Side-chain replacements in a nanobody against CcgAII

The starting design is a 122-residue nanobody (VHH), modelled with its CDR2 and CDR3 loops resting against the CcgAII protein of Alcanivoracaceae.

Target: MSDSIHATVPETIAANVQHLANSAQHGCGCSYEIYQDTFSQRVDALLATTEDSTAKAAILNVAREFDYVTRAELSAMREDWMDDGACRHGLDPDCCPLGCGDL

Starting nanobody: EVQLVESGGGLVQPGGSLRLSCAASGFTTPPLQMAWYRQAPGKGRELVAGIIGNYFTNYADSVKGRFTISRDNAKNTLYLQMNSLRPEDTAVYYCAADTRYRSSSGGEYHYWGQGTLVTVSS

Predicted structure:
């Protein structure tokens, strides 16, 4: 591992996280909740395969710029959305694939 | 008190560009959703572009590829870059925001600005 490789690690991290965000956005259709859930799951998977704590912190810092949330944060957000008429999955009831419309 | 104040509208020739700004104040944290709507004379208000969180955006088909929505949470400001403007883009443009997620079926945005006029005319 050379210093030039280490000097590009943050750029490689940022590019990887951005690719995860782009992929999640293209795969989710019109649903922000599916985007955020999918992207955050993929970030969690990336963190699970990353042993270096400095690299983990860099991944998290970049991921927050693309709306990364932890599982706990996501659960709390979805409970609030149900109070505002969104379904349990944090989606518009009319767009929910699990049939939560017209609650 | 929450306020949304639009600026940057004006008269521009077809093919021209404008950048709209919406200064948001009174929010304790950046609102989750922000959007630009427009209303041409005698027509209903329509969504132009929306942003949820920091990254997730959507656009009306009529403006895709020409308009770009963005936000700066440090300045609490929403932007709309409008390129390749056409006469049919003439409208009053409104900034909208909500602190909670609202789908199109779940209700209207809670906060609205006063609007800024964009006129595209040769």
């Amino acid at each position: 591992m050379s210093d030039s490789i280490h000097a590009t690690v943050p750029e490689t991290i940022a590019a990887n996280v951005q690719h995860l965000a782009n992929s999640a956005q293209h795969g989710c259709g019109c649903s922000y909740e599916i985007y955020q859930d999918t992207f955050s799951q993929r970030v969690d998977a990336l963190l699970a395969t990353t042993e270096d704590s400095t690299a983990k912190a860099a991944i998290l810092n970049v991921a927050r710029e693309f709306d990364y949330v932890t599982r706990a944060e996501l659960s709390a957000m979805r409970e609030d959305w149900m109070d505002d008429g969104a379904c349990r999955h944090g989606l518009d009831p009319d767009c929910c694939p699990l049939g939560c419309g017209d609650l | 008190e929450v306020q949304l104040v639009e600026s940057g509208g004006g008269l521009v020739q077809p093919g021209g560009s404008l950048r709209l700004s919406c200064a948001a104040s009174g929010f304790t944290t950046p609102p989750l959703q922000m959007a630009w709507y427009r209303q041409a004379p005698g027509k209903g208000r329509e969504l132009v572009a929306g942003i949820i969180g920091n990254y997730f955006t959507n656009y009306a088909d009529s403006v895709k590829g020409r308009f770009t929505i963005s936000r700066d949470n440090a300045k609490n400001t929403l932007y709309l870059q409008m390129n390749s403007l056409r006469p049919e883009d003439t409208a009053v443009y409104y900034c909208a925001a909500d602190t909670r997620y609202r789908s199109s079926s779940g209700g209207e945005y809670h906060y609205w600005g006063q609007g800024t006029l964009v006129t595209v005319s040769s």

Numbering is sequential along each chain and follows no antibody scheme. In CDR2, Tyr55 and Phe56 lie against a largely helical target surface that includes Gln25 and Tyr35, Ile52 touches target Tyr32, and Asn54 hydrogen-bonds to target Asp67. In CDR3, Arg100 forms a salt bridge with target Asp84, and Tyr101 leans on target Trp81.

Every structure and outcome here is computed, not measured, with each effect judged by comparing modelled interfaces. Each trial makes replacements in the current lead, which at first is the starting nanobody.

1. What does Gly53Asn + Ser103Arg + Ser105Tyr do? Gly53 only grazes target Tyr32 and Asp67, Ser103 grazes target Asp92, and Ser105 has no lasting contact. Prediction: The variant ranks higher and becomes the current lead, carrying all three replacements forward. The nanobody shifts, Asn53 hydrogen-bonds to target Tyr32 and rests on Asp67, and Arg103 lies against target Asp92. Binder Tyr101 now reaches target Tyr32, while binder Tyr55 loses a backbone hydrogen bond to target Asp67. Larger polar side chains probably use space left empty before, though no replacement can be credited alone.

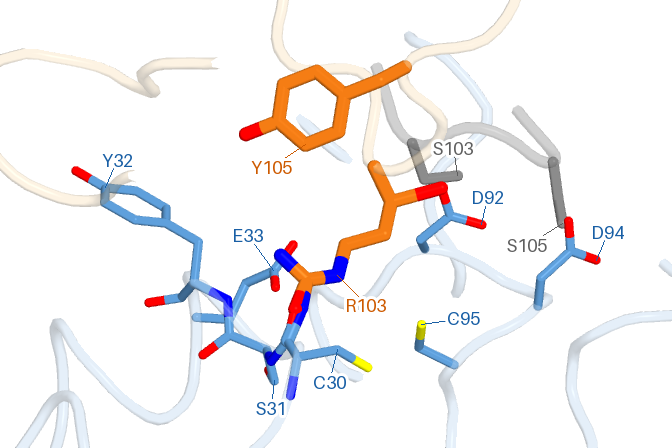
Ser103Arg and Ser105Tyr, with old side chains gray, new ones orange, and target residues including Asp92, Asp94 and Cys95 blue. The close-ups each come from a single predicted structure, whose polar contacts are dashed; the text follows the consensus of the predictions, so the two can differ.

2. How does Thr29Ser + Tyr101Arg + Ser104Leu fare? Tyr101 sits against target Tyr32, Glu33 and Trp81 and hydrogen-bonds to the glutamate, while Thr29 and Ser104 have no stable partner. Prediction: The set is predicted to be neutral, and the current lead stays. In a shifted pose, Arg101 hydrogen-bonds to target Gln36 and touches Met77 and Trp81, while binder Ser29 and Leu104 remain unengaged. One group of contacts seems to be traded for another of similar worth.

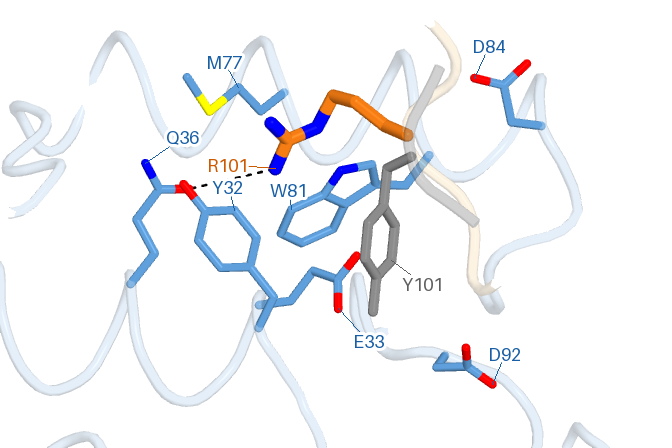
Tyr101Arg with target Tyr32, Glu33, Gln36, Met77 and Trp81.

3. What follows from Asn53Gly + Tyr101Thr + Arg103Leu? Asn53 bonds to target Tyr32, Tyr101 spans target Tyr32, Glu33 and Trp81, and Arg103 meets target Asp92. Prediction: This variant underperforms in silico. It cannot be placed reliably, so its contacts are unknown. Threonine may be too short to stand in for the ring, and leucine offers no charge to an acidic surface.

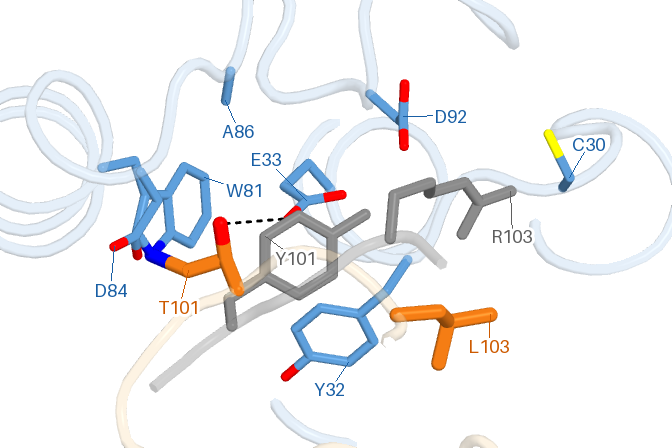
Tyr101Thr and Arg103Leu with target Tyr32, Glu33, Trp81 and Asp92.

4. Where does Asn54Arg + Tyr55Phe + Phe56Trp rank? Asn54 bonds to target Asp67. Tyr55 covers target Ala21, Gln25, Tyr35 and Phe66 and bonds to Asn22, while Phe56 nestles among target Gln25, Cys28, Cys30, Ser31, Tyr32 and Tyr35. Prediction: It ranks lower. The pose moves, and Arg54 leaves target Asp67 for a salt bridge with Glu65. Phe55 keeps its packing without the hydrogen bond, Trp56 loses target Gln25 and Cys28, and binder Asn53 switches its bond from target Tyr32 to Asp67. The missing hydroxyl and bulkier neighbours plausibly disturb a close fit.

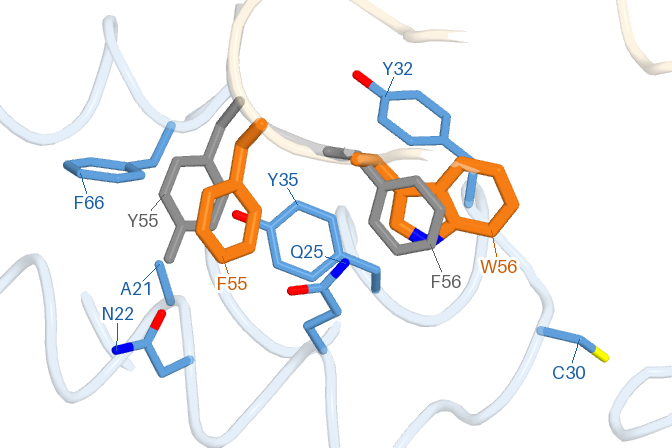
Tyr55Phe and Phe56Trp with target Asn22, Gln25, Tyr32, Tyr35 and Phe66.

5. What is the effect of Asn53Gly + Asn54Gln + Tyr101Arg? The outgoing residues hydrogen-bond to target Tyr32, Asp67 and Glu33, respectively. Prediction: The design is inferior by the score. With the nanobody repositioned, Gln54 reaches target Glu65 and the Arg64 backbone but keeps only the backbone bond to Asp67, and Gly53 makes little contact. Arg101 forms a salt bridge with target Glu33 and bonds to Gln36, and binder Leu32 meets target Tyr32. These gains apparently fail to repay the bonds lost in CDR2.

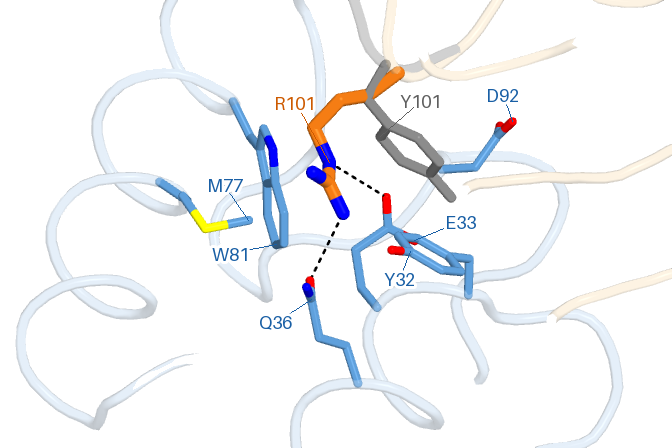
Tyr101Arg with target Tyr32, Glu33, Gln36 and Trp81.

6. How does Asn53Lys + Phe56Trp + Arg103Asn compare with the current lead? Asn53 and Phe56 both contact target Tyr32, and Arg103 adjoins target Asp92. Prediction: It is predicted to be strongly deleterious. No dependable pose emerges. Lysine and tryptophan might crowd CDR2, but there are no contacts to confirm this.

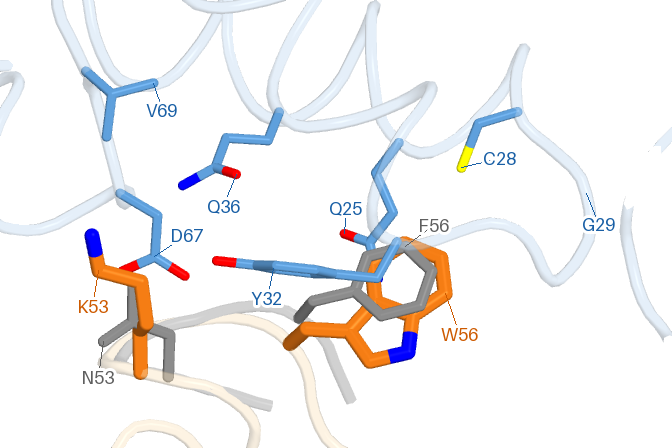
Phe56Trp and Asn53Lys with target Gln25, Cys28, Tyr32 and Asp67.

7. What happens with Phe56Trp + Tyr101Glu + Arg103Gly? Phe56 lies along the target loop bearing Cys28 and Cys30, Tyr101 bonds to target Glu33, and Arg103 touches target Asp92. Prediction: The combination is predicted to weaken binding greatly, and its placement is uncertain. Adding a negative charge and removing a positive one probably suits these target carboxylates poorly, and the tryptophan may contribute too.

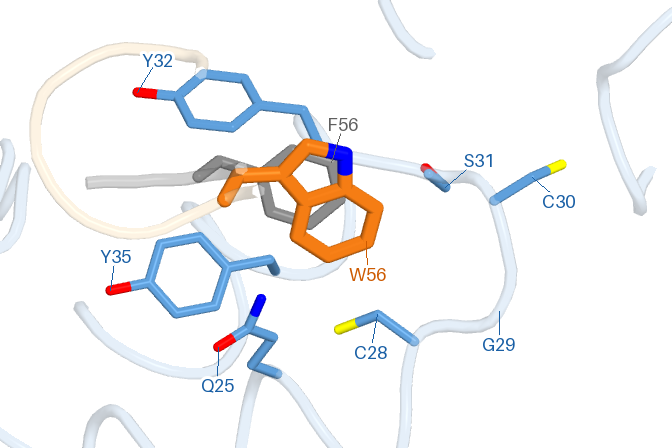
Phe56Trp with target Gln25, Cys28, Cys30, Tyr32 and Tyr35.

8. What comes of Asn54Gln + Tyr101Arg + Arg103Thr? Asn54 holds target Asp67, Tyr101 lies on target Tyr32, Glu33 and Trp81, and Arg103 rests on target Asp92. Prediction: The variant ranks far lower, with no trustworthy arrangement on the target. Trial 5 shares the first two replacements and falls less, which casts suspicion on Arg103Thr, although the two designs also differ at binder position 53.

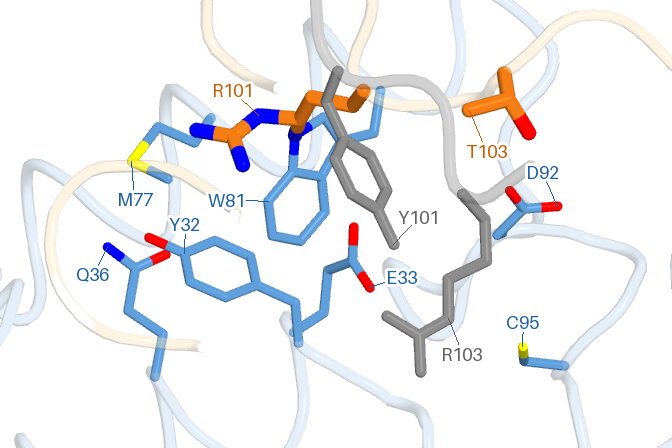
Tyr101Arg and Arg103Thr with target Glu33, Trp81, Asp92 and Cys95.

9. How does the design respond to Asn54His + Phe56Leu + Thr57Gln? Asn54 bonds to target Asp67, Phe56 contacts target Tyr32, Tyr35 and the adjoining loop, and Thr57 just brushes target Gln25. Prediction: It underperforms badly in silico, and the interface is left unresolved. Leucine lacks the broad, flat face of phenylalanine, and histidine may not reproduce asparagine's bonding geometry.

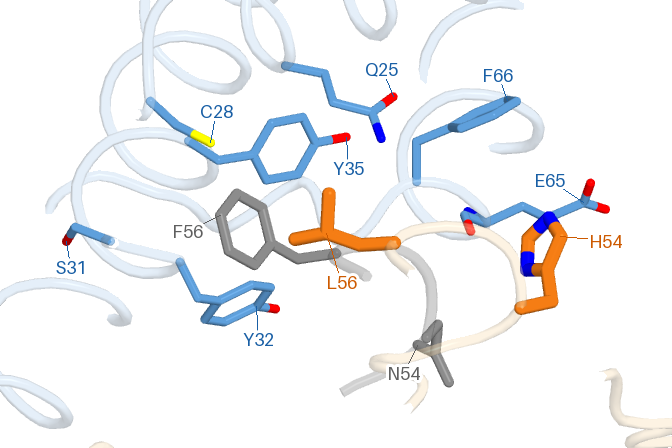
Phe56Leu and Asn54His with target Gln25, Tyr32, Tyr35 and Glu65.

10. What should be expected of Asn53Met + Tyr55Ser + Arg103Lys? Asn53 bonds to target Tyr32, Tyr55 covers the target patch around Ala21 and Phe66, and Arg103 meets target Asp92. Prediction: The result is far inferior by the score and has no settled pose. Lysine preserves the charge, so removal of the large tyrosine ring is a natural suspect, though it is not tested alone.

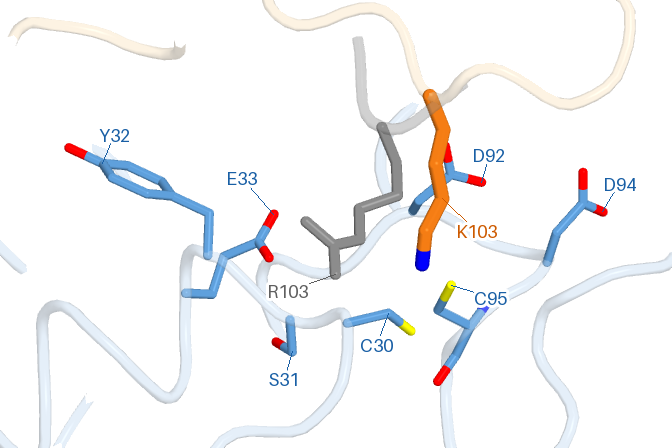
Arg103Lys, superimposed on the current lead's pose, with target Asp92, Asp94 and Cys95.

11. What does Asn53Gly + Tyr105Ile + Gly106Leu do? Asn53 contacts target Tyr32 and Asp67, whereas Tyr105 and Gly106 touch nothing consistently. Prediction: The variant ranks about level, and the current lead is kept. Gly53 only skims the target, Ile105 and Leu106 find no partner, and binder Tyr55 regains its backbone bond to target Asp67. That bond may offset the loss of the asparagine's.

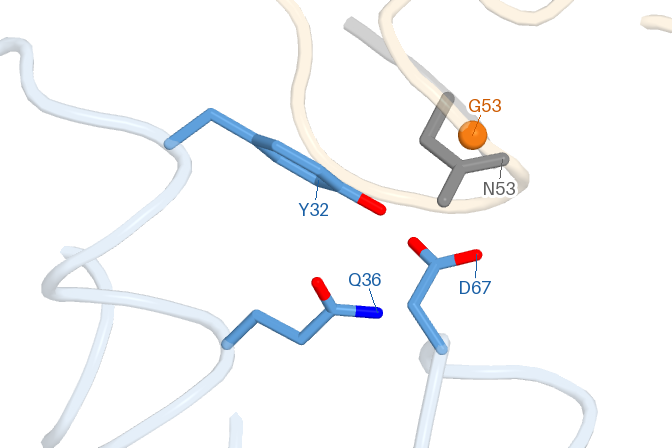
Asn53Gly with target Tyr32, Gln36 and Asp67.

12. How does Asn53Gly + Asn54Gly + Tyr105Ile fare? Asn53 bonds to target Tyr32, Asn54 holds target Asp67 through both backbone and side chain, and Tyr105 is unengaged. Prediction: The set is predicted to be deleterious. Gly54 retains only the backbone bond, while Gly53 and Ile105 make little or no contact. Since those last two are tolerated in trial 11, albeit alongside Gly106Leu, losing the Asn54 side chain is the likeliest cause.

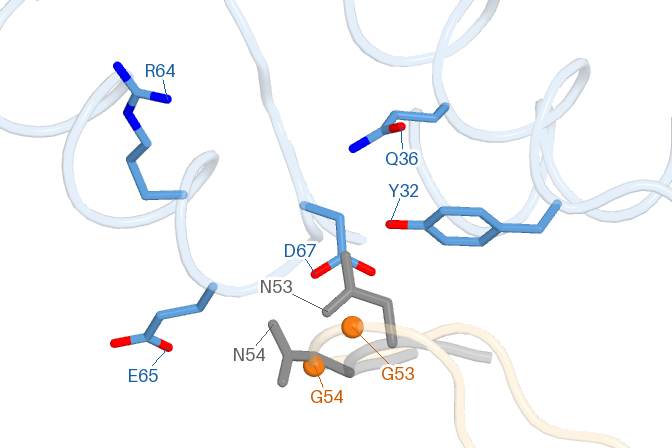
Asn54Gly and Asn53Gly with target Tyr32, Arg64, Glu65 and Asp67.

13. Where does Asn54Tyr + Thr57Asn + Ser104Thr rank? Asn54 bonds to target Asp67, Thr57 lightly touches target Gln25, and Ser104 has no regular partner. Prediction: It ranks much lower and cannot be positioned with confidence. A bulky ring may not fit where the small amide meets the aspartate, though the other replacements could share the blame.

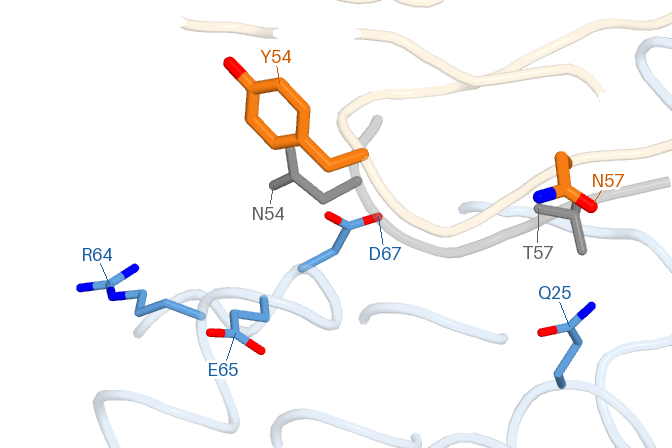
Asn54Tyr and Thr57Asn with target Gln25, Arg64, Glu65 and Asp67.

14. What follows from Ile52Trp + Asn54Asp + Tyr55Asn? Ile52 rests on target Tyr32, Asn54 bonds to target Asp67, and Tyr55 bonds to target Asn22 while covering its neighbours. Prediction: Binding is predicted to weaken sharply. With no reliable structure, the reasons are conjecture: aspartate may repel target Asp67, tryptophan may crowd target Tyr32, and asparagine covers less surface than tyrosine.

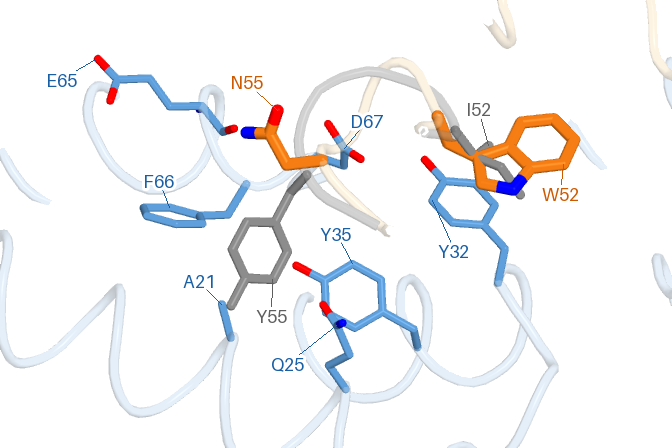
Tyr55Asn and Ile52Trp, superimposed on the current lead's pose, with target Ala21, Tyr32, Tyr35 and Phe66.

15. What is the effect of Ile52Leu + Phe56Ile + Arg100His? Ile52 and Phe56 both press on target Tyr32, and Arg100 pairs with target Asp84. Prediction: The variant underperforms by a wide margin in silico and yields no clear binding mode. Histidine, shorter and mostly uncharged, probably cannot keep the salt bridge, and branched isoleucine may fit poorly where a ring lay.

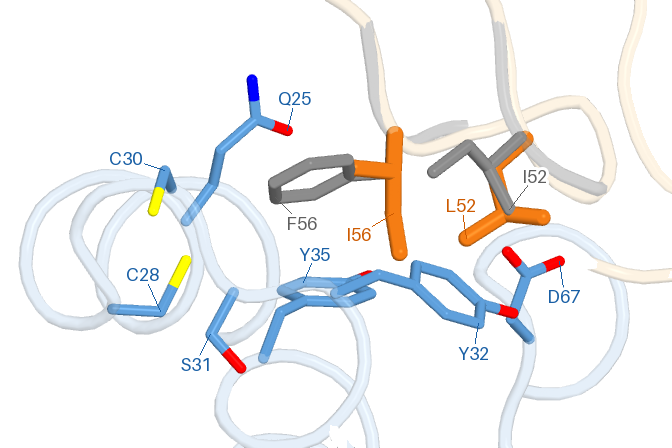
Phe56Ile and Ile52Leu, superimposed on the current lead's pose, with target Cys28, Cys30, Tyr32 and Tyr35.

16. What happens with Asn53Arg + Tyr55Phe + Tyr101Gly? The old side chains hydrogen-bond to target Tyr32, Asn22 and Glu33, respectively, and both rings also lie against target aromatics. Prediction: The trio is predicted to be highly deleterious, and its orientation is in doubt. Glycine removes all side-chain packing at binder position 101, which could compound the missing hydroxyl and added bulk in CDR2.

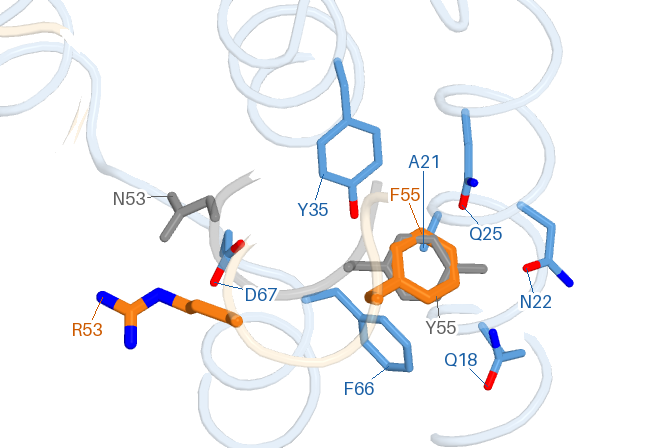
Tyr55Phe and Asn53Arg with target Asn22, Tyr35, Phe66 and Asp67.

17. How does Asn53Gly + Thr57Pro + Arg103Ser compare? Asn53 bonds to target Tyr32, Thr57 grazes target Gln25, and Arg103 contacts target Asp92. Prediction: It is greatly inferior by the score, with no convincing pose. Two replacements restore starting residues that do support a modelled interface, so proline may be distorting the backbone beside binder Phe56. Losing the arginine could also matter.

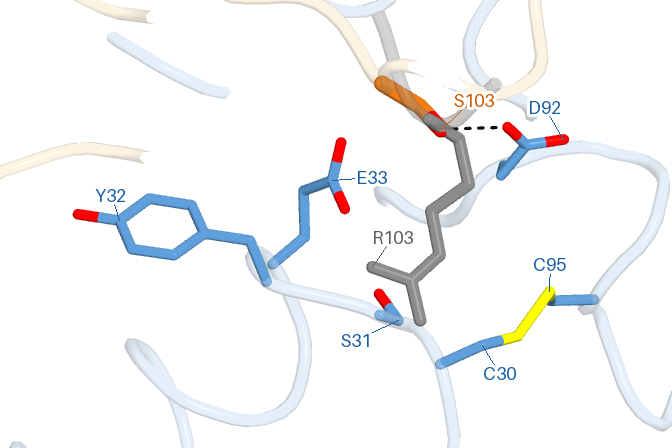
Arg103Ser with target Cys30, Glu33, Asp92 and Cys95.

18. What comes of Arg100Lys + Tyr101Arg + Ser104Leu? Arg100 pairs with target Asp84, Tyr101 contacts target Tyr32, Glu33 and Trp81, and Ser104 makes no lasting contact. Prediction: The variant far outperforms the current lead in silico and takes its place, with all three replacements kept. Lys100 preserves the salt bridge. Arg101 lies against target Tyr32 and Trp81 while forming salt bridges with Glu33 and Asp92. Leu104 settles on target Cys30 and Cys95, its backbone bonding to Asp92, and binder Arg103 and Tyr105 now engage target Asp94. Charge pairing and nonpolar packing probably reinforce each other. Trial 2 has the same arginine and leucine without a gain, so Lys100 may let the loop seat differently, although that trial also carries Thr29Ser.

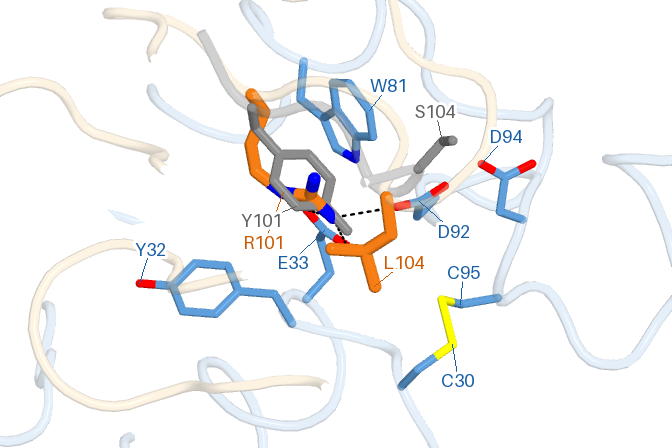
Tyr101Arg and Ser104Leu with target Cys30, Glu33, Trp81, Asp92 and Cys95.

19. What does Ile52Leu + Asn54Arg + Gly106Ala do? Ile52 touches target Tyr32, Asn54 bonds to target Asp67, and the Gly106 backbone now bonds to target Asp94. Prediction: The variant ranks lower and is set aside. Leu52 and Ala106 keep the earlier contacts. Arg54 retains the backbone bond to target Asp67, forms a salt bridge with it, and reaches target Glu65 and the Arg64 backbone. Binder Asn53 gains a bond to target Asp67, but binder Arg101 loses touch with target Tyr32. These contacts do not readily explain the decline.

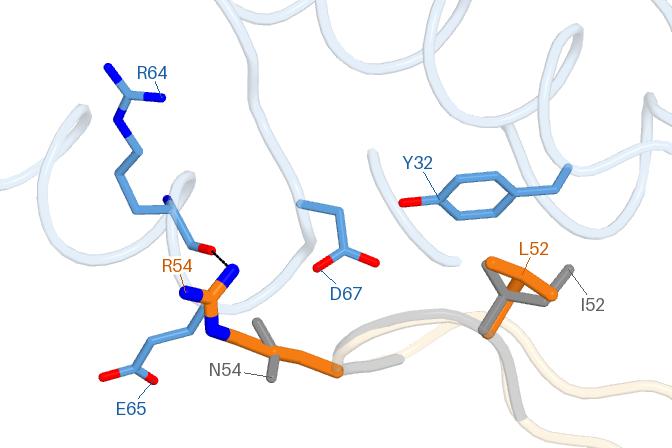
Asn54Arg and Ile52Leu with target Tyr32, Arg64, Glu65 and Asp67.

The best design overall comes from trial 18 and carries Gly53Asn + Arg100Lys + Tyr101Arg + Ser103Arg + Ser104Leu + Ser105Tyr. It ranks far higher than the start, and its interface is predicted with moderate confidence.

Final nanobody: EVQLVESGGGLVQPGGSLRLSCAASGFTTPPLQMAWYRQAPGKGRELVAGIINNYFTNYADSVKGRFTISRDNAKNTLYLQMNSLRPEDTAVYYCAADTKRRRLYGGEYHYWGQGTLVTVSS

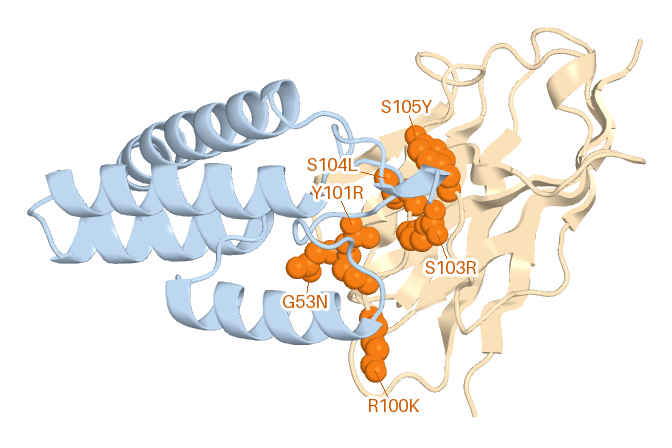
The whole final complex, with the target pale blue, the binder pale orange, and side chains that differ from the start as orange spheres.

In CDR2, the predictions favor a close aromatic fit supported by compact neighbours. Tyr55 covers target Ala21, Gln25, Tyr35 and Phe66 and bonds to Asn22, Phe56 fits between the target's Cys28 to Ser31 loop and its Tyr32 and Tyr35, and Ile52 rests on target Tyr32. Binder position 54 appears to want asparagine's small amide for target Asp67, since every variant replacing it ranks lower. Position 53 is more forgiving, accepting glycine in one setting.

In CDR3, the predictions favor positive side chains facing the target's acids: Lys100 for target Asp84, Arg101 for target Glu33 and Asp92, and Arg103, which in the final model forms a salt bridge with target Asp94. Nonpolar Leu104 covers target Cys30 and Cys95, and the backbone at binder positions 105 and 106 bonds to target Asp94. These residues are best treated as a set, because their gains arrive in combination.

The predictions disfavor combinations that resize the rings at binder positions 55 and 56, put a small or acidic residue at 101, give up Arg103, or alter Thr57, though none of these is tested singly. Extra positive charge is not favored everywhere: arginine at binder position 54 finds a salt bridge in both variants that carry it, yet both rank lower.